# Fitting a Nanobody to the Glycine Cleavage System H Protein

Our target is the bacterial glycine cleavage system H protein, and our binder is a nanobody.

Target sequence: MRPQDRSYLESHEWALLEDNIAIIGITDFAVEQLGELVFLELPETGITVDRGDTLGEIESVKAVSEFYSPVAGTVTEVNAGLPDALEPLQENPLDKGWLVKIQVQDATAVEGLLDAAGYEEVVSTQS

Starting nanobody sequence: QVQLQESGGGLVQAGGSLRLSCAASGYTVSKRAMGWYRQAPGKEREFVAAILSLGRTLYADSVKGRFTISRDNAKNTVYLQMNSLKPEDTAVYYCAASRFSVEDPDYWGQGTQVTVSS

Predicted starting complex, target first:
Amino acid sequence: MRPQDRSYLESHEWALLEDNIAIIGITDFAVEQLGELVFLELPETGITVDRGDTLGEIESVKAVSEFYSPVAGTVTEVNAGLPDALEPLQENPLDKGWLVKIQVQDATAVEGLLDAAGYEEVVSTQS
Amino acid sequence: QVQLQESGGGLVQAGGSLRLSCAASGYTVSKRAMGWYRQAPGKEREFVAAILSLGRTLYADSVKGRFTISRDNAKNTVYLQMNSLKPEDTAVYYCAASRFSVEDPDYWGQGTQVTVSS
Repeated sequence: MRPQDRSYLESHEWALLEDNIAIIGITDFAVEQLGELVFLELPETGITVDRGDTLGEIESVKAVSEFYSPVAGTVTEVNAGLPDALEPLQENPLDKGWLVKIQVQDATAVEGLLDAAGYEEVVSTQS
Repeated sequence: QVQLQESGGGLVQAGGSLRLSCAASGYTVSKRAMGWYRQAPGKEREFVAAILSLGRTLYADSVKGRFTISRDNAKNTVYLQMNSLKPEDTAVYYCAASRFSVEDPDYWGQGTQVTVSS
């Protein structure tokens, strides 16, 4: 079971809500499906997004994917070192490989998203 | 709910051009990756081109410089302009949409036949 402290999208993003900040990344399943990562594009800080908007792009030796925001809010921080050194994303996507931080209004920002059990169902239908 | 409808296929002489269209419903072409694939008789379906939500375009090596993918967000439609067509471009062309990776589409159109005579 993947961490139960966060919410998930069917497109394999996770959102960990700490107070008014949602930390966003992709799951280890997504990284496994992509394979060896070669490119990451992160958004600029200060942009405002709606739930489901594109935040950036991830490319591997065999696949190109986009990643989407689980929440509405304002991007306040990006993991700026990742595009230059992808190992934290490749090896630890659920922790050191976080991608962006989004300022949200309150805890309702993650309502309706999958919990860990719901995400495990998604993974089971795609493996 | 997602429906992708291709049009614009047909018979064309080698060296000619065609423009394929893919009208989408239940899916917003500007907010997700959209692509074109093709399948010749007896072959596996292969990637042709994609346009990502932020506008980046991707092409198979065999079509670079000859094909151009574009979209019209107001019409919710994706296009494939195919120039300098060759007999080996003969195939059924499919519009496709992906929820995750471009290489593994989730939704497919019915396909439109393109035949290039020598």

Everything here about structure and binding is computed; none of it has been measured.

## CDR1, position 33

The first design makes one swap in the nanobody's first loop, A33I. (Numbers simply count along each chain as shown.) In the starting nanobody, our first parent, Ala33 only grazes Glu66 on one of the target's strands. With isoleucine there, computed binding goes up by a large margin. In the model, Ile33 packs against the target's Ser65 and Glu66, and the binder's Arg99 now also lies against the target's Glu10. The likely reason is size: isoleucine offers far more nonpolar surface than alanine. This design becomes the parent.

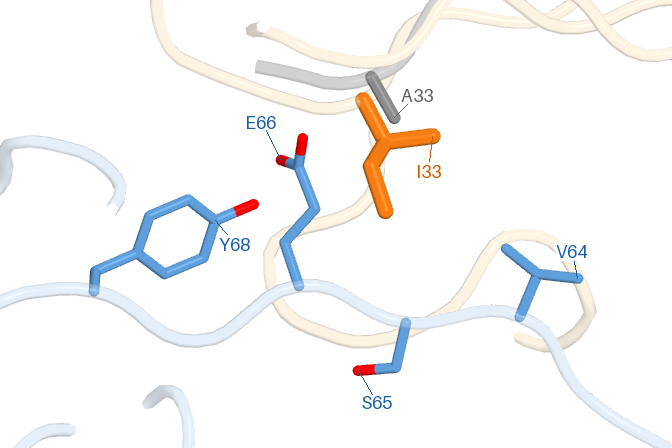
A33I in close-up, with the old side chain in gray, the new one in orange, and the target's Val64, Ser65, Glu66 and Tyr68 in blue. In every panel, a dashed line is a polar contact in that particular model; the text goes by what most predictions agree on, which may be fewer bonds.

The next design stays at that position with I33K. We have just seen what the isoleucine touches: Ser65 and Glu66. Predicted binding is far weaker with lysine. Lys33 forms a hydrogen bond to the target's Tyr68, but the packing on Ser65 and Glu66 is gone, and so is Arg99's packing on Glu10. One new polar contact probably doesn't repay the lost nonpolar surface. The parent keeps Ile33.

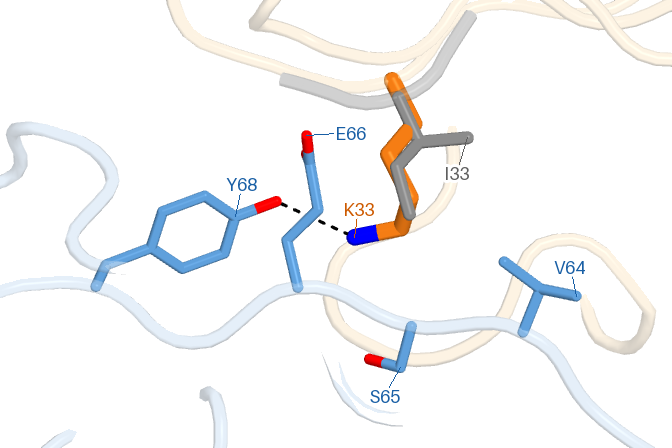
I33K in close-up, with the target's Val64, Ser65, Glu66 and Tyr68.

## Into CDR3

Now the third loop, and the swap R99L. In the parent, Arg99 packs on the target's Glu10 and forms a salt bridge with it. Trade that charge for a greasy side chain, and the design ranks about level with its parent. Leu99 makes only slight contact with Glu10, Ser11 and Tyr68. So the salt bridge goes, yet the prediction hardly moves, which suggests that it adds little overall. The parent stays, arginine included.

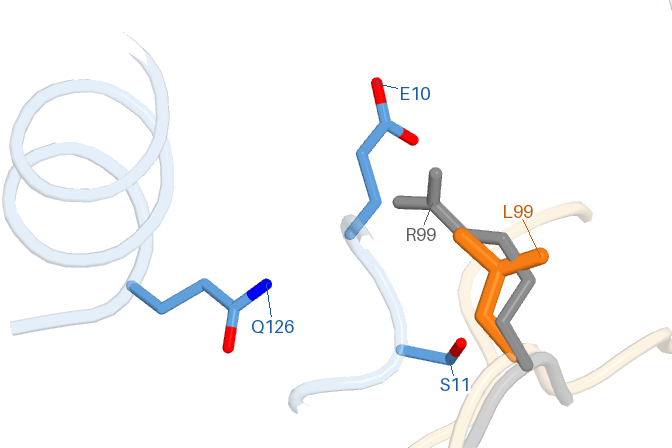
R99L in close-up, with the target's Glu10, Ser11 and Gln126.

Next, three swaps at once: I33R + S101Y + E103L. Ile33 has its packing on Ser65 and Glu66. Ser101 also rests on Ser65, while Glu103 packs on the target's Ala63 and its side chain hydrogen-bonds to the backbone of Val64. Together, the three swaps are expected to hurt badly. The model finds no placement it can trust for this design, so there are no new contacts to read. A charge at position 33 also did poorly as lysine, which fits, but nothing here separates the three swaps. The parent is unchanged.

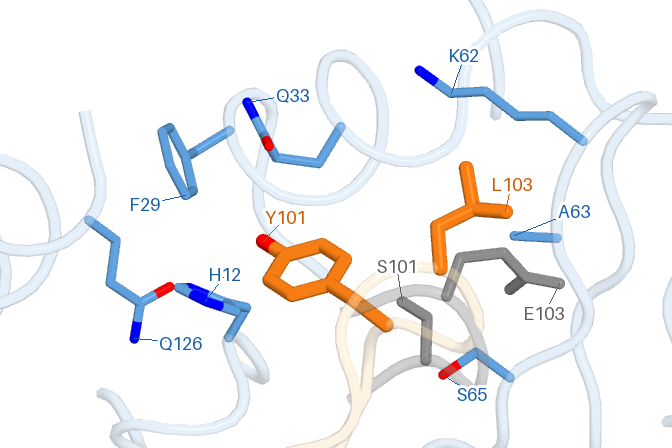
S101Y + E103L in close-up, with target residues including His12, Gln33, Ala63 and Ser65.

Another triple follows: S101M + E103Q + D106L. Ser101 and Glu103 start with the contacts just described, and Asp106 has no steady contact with the target. This time the design ranks higher than the parent, a plain gain. Met101 reaches Gln33, Leu34, Ala63 and Ser65 of the target. Gln103 keeps both of its predecessor's contacts, on Ala63 and the Val64 backbone. Leu106, like Asp106, touches nothing steadily. Nearby, Arg99 adds packing on Ser11, while Phe100 loses a backbone hydrogen bond to Ser65. The longer, nonpolar methionine is a plausible contributor, but the swaps came together and the credit can't be divided. All three carry forward.

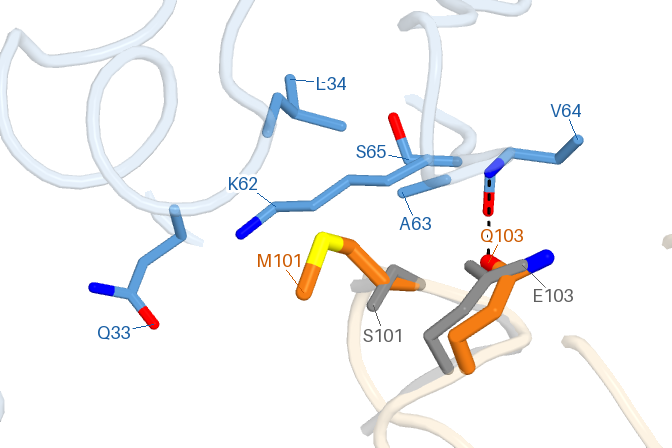
S101M + E103Q in close-up, with the target's Gln33, Leu34, Lys62, Ala63, Val64 and Ser65.

One residue along sits Val102, and the swap is V102E. The valine packs on the target's Val64 and pairs with it, backbone to backbone. With glutamate, predicted affinity is much lower. Glu102 holds no steady contact, and the damage spreads: Phe100 loses its backbone pairing with Glu66, and Met101 and Gln103 both come away from Ala63. A charged side chain is a poor match for a nonpolar valine, which probably explains much of this. The parent holds on to Val102.

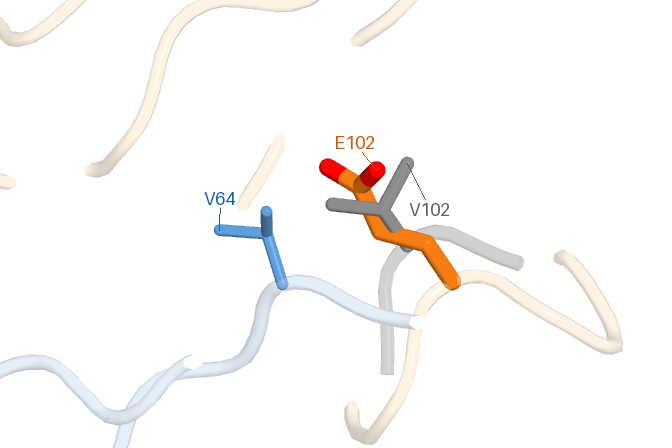
V102E in close-up, with the target's Val64.

## Across to CDR2

In the second loop, we take L54D. The binder's Leu54 packs on the target's Thr54; the two just happen to share a number. The aspartate design ranks lower than the parent, clearly though not drastically. Asp54 sits close to three target glutamates, Glu41, Glu57 and Glu66, and like charges repel, which is the likely trouble. Arg99 does pick up packing on Gln126, without rescuing the prediction. Leu54 stays in the parent.

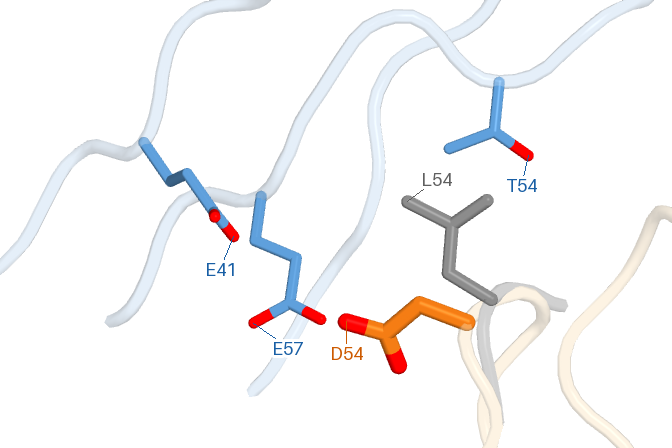
L54D in close-up, with the target's Glu41, Thr54 and Glu57.

Two positions back, the swap is L52Y. Leu52 lies against the target's Glu57 and Glu66. Would a larger, aromatic side chain serve here? Computed binding goes down sharply. Yet Tyr52 is not short of contacts: it packs on Val64 and Glu66, and its side chain hydrogen-bonds to the Val64 backbone. Arg56 gains packing on Val64, Phe100 a backbone hydrogen bond to Ser65, and Gln103 a hydrogen bond to the Lys62 backbone. Against that, Val102 loses both its pairing with Val64 and its packing there, and Phe100 loses its pairing with Glu66. Perhaps the bulkier tyrosine disturbs how the third loop sits. The parent keeps Leu52.

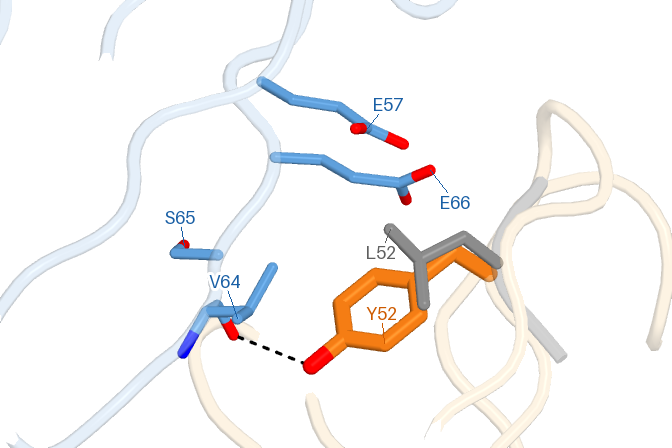
L52Y in close-up, with the target's Glu57, Val64, Ser65 and Glu66.

## The aromatic in CDR3 and its neighbor

Back in the third loop, the swap is F100W. Phe100 packs on His12, Ala30, Gln33 and Leu34 of the target, and its backbone pairs with that of Glu66. Tryptophan is expected to help, and this design ranks above the parent. Trp100 keeps all those contacts and adds Ser11 and Ser65. Arg99 gains a backbone hydrogen bond to Tyr68, while Met101 gives up its packing on Gln33. The larger aromatic surface is the simplest explanation. Trp100 joins the parent.

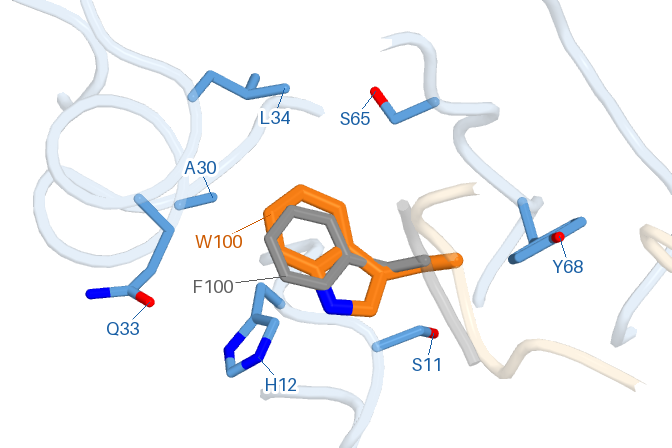
F100W in close-up, with target residues including Ser11, His12, Ala30, Gln33, Leu34 and Ser65.

The same position then takes W100S, which puts a small polar side chain where the tryptophan has its broad contact and its backbone pairing with Glu66. Predicted binding is far weaker. Ser100 scarcely meets Val64 and Ser65. Met101 loses its packing on Ala63 and Ser65, and Val102 its backbone pairing with Val64. Serine is simply too small to cover what the aromatic ring covered. The parent stays with Trp100.

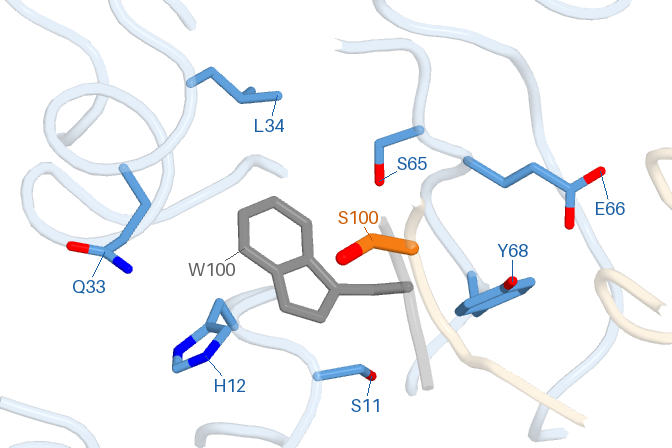
W100S in close-up, with target residues including Ser11, His12, Gln33, Leu34, Ser65 and Glu66.

R99L now returns, in the new parent. Here Arg99 packs on Glu10 and Ser11, and its backbone hydrogen-bonds to Tyr68. Once more, the predicted affinity is about the same. Leu99 reproduces those contacts, backbone bond included, so a near tie is no surprise. The parent is unchanged.

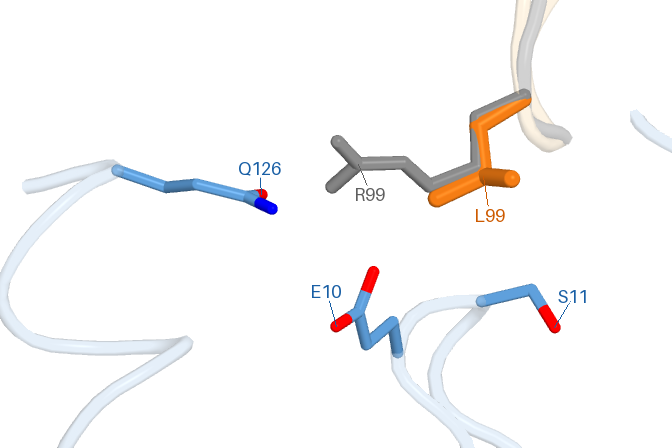
R99L in close-up on the later parent, with the target's Glu10, Ser11 and Gln126.

R99G goes further and removes the side chain altogether, from the same starting contacts. The design again ranks level with the parent. Gly99 keeps the backbone hydrogen bond to Tyr68 but loses the packing on Glu10 and Ser11. It seems that the side chain at 99 contributes little, whatever its chemistry. The parent keeps its arginine.

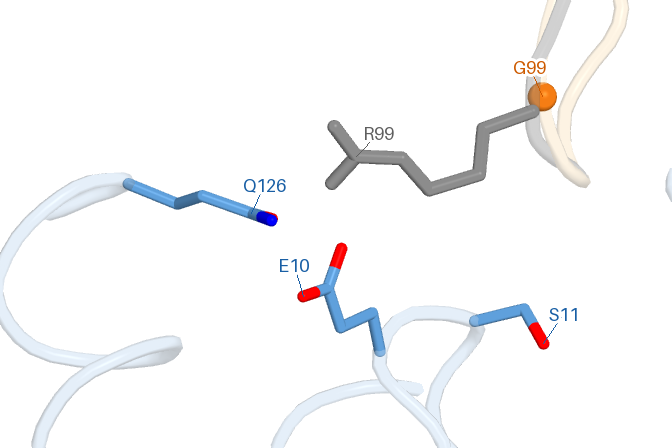
R99G in close-up, with the target's Glu10, Ser11 and Gln126.

## CDR2 once more

L54R puts a positive charge where Leu54 packs on the target's Thr54. The computed ranking barely changes. Arg54 still packs on Thr54, forms a salt bridge with Glu41, and hydrogen-bonds through its side chain to the backbone of the target's Leu55. On paper that is a richer set of contacts, and they don't explain why no gain appears. The parent remains as it was.

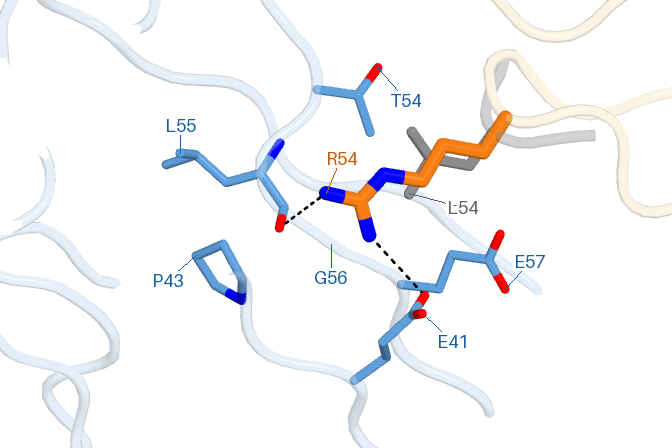
L54R in close-up, with target residues including Glu41, Thr54, Leu55 and Glu57.

At position 52, the swap is L52D, replacing the leucine that rests on Glu57 and Glu66. It is expected to hurt severely. The model gives no dependable pose, so any reason must come from the parent's contacts: a negative charge beside two glutamates should be unwelcome. Leu52 stays.

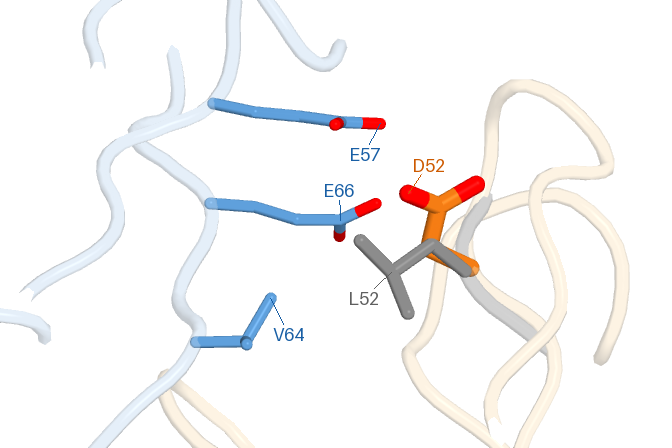
L52D laid onto the earlier design's pose, with the target's Glu57, Val64 and Glu66.

## Three neighbors in CDR3

This design combines R99L + W100F + V102G. In the parent, Arg99 and Trp100 have the contacts we have met, and Val102 packs on and pairs with Val64. The combination ranks far lower. Leu99 keeps its packing on Glu10 and Ser11 but loses the backbone bond to Tyr68. Phe100 still covers His12, Ala30, Leu34 and Ser65, without the backbone pairing to Glu66. Gly102 merely brushes Gln33 and Leu34. Elsewhere, Ile33 and Leu52 lose some packing, and a few new contacts around Val64 and Glu66 don't make up for it. R99L alone was neutral, so suspicion falls on the other two swaps, perhaps mostly on the lost valine side chain, but this design can't separate them. The parent stands.

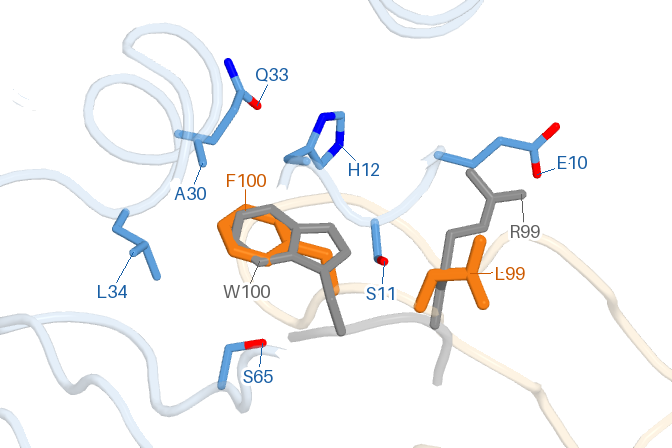
R99L + W100F in close-up, with target residues including Glu10, Ser11, His12, Ala30, Leu34 and Ser65.

## The design we end with

The last parent is therefore the best overall, carrying A33I, F100W, S101M, E103Q and D106L. It is predicted to bind far more strongly than the starting nanobody.

Final nanobody sequence: QVQLQESGGGLVQAGGSLRLSCAASGYTVSKRIMGWYRQAPGKEREFVAAILSLGRTLYADSVKGRFTISRDNAKNTVYLQMNSLKPEDTAVYYCAASRWMVQDPLYWGQGTQVTVSS

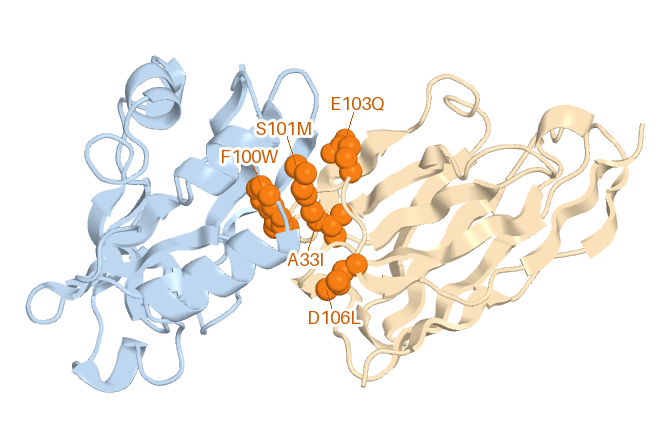
The whole final complex, target in pale blue and binder in pale orange, with the side chains that differ from the start as orange spheres.

## What this target wants from a binder

The predictions favor a nonpolar core facing the target's strand from Ala63 to Glu66 and the nearby helix residues Ala30, Gln33 and Leu34. At binder position 100 they favor a large aromatic, tryptophan over phenylalanine, and serine does badly. At 33 they favor isoleucine over alanine or lysine. Val102 looks important: glutamate there is costly, and glycine appeared only in a combination that failed to rank well. Met101 and Gln103 look useful, though they arrived together with Leu106 and were never tested apart.

Position 52 favors leucine, with both tyrosine and aspartate predicted to be much worse. Position 54 accepts leucine or arginine equally but not aspartate, in keeping with the glutamates nearby. Position 99 tolerates arginine, leucine or glycine, so it may be free to serve other needs.

The final model also keeps salt bridges from Lys31 to the target's Asp53 and from Arg56 to its Glu57 and Glu59. Those make sense by charge, but no design changed them, so their worth remains open. What the predictions advise against is negative charge in the second loop near the target's glutamates, and charged or undersized side chains where the nonpolar core should be.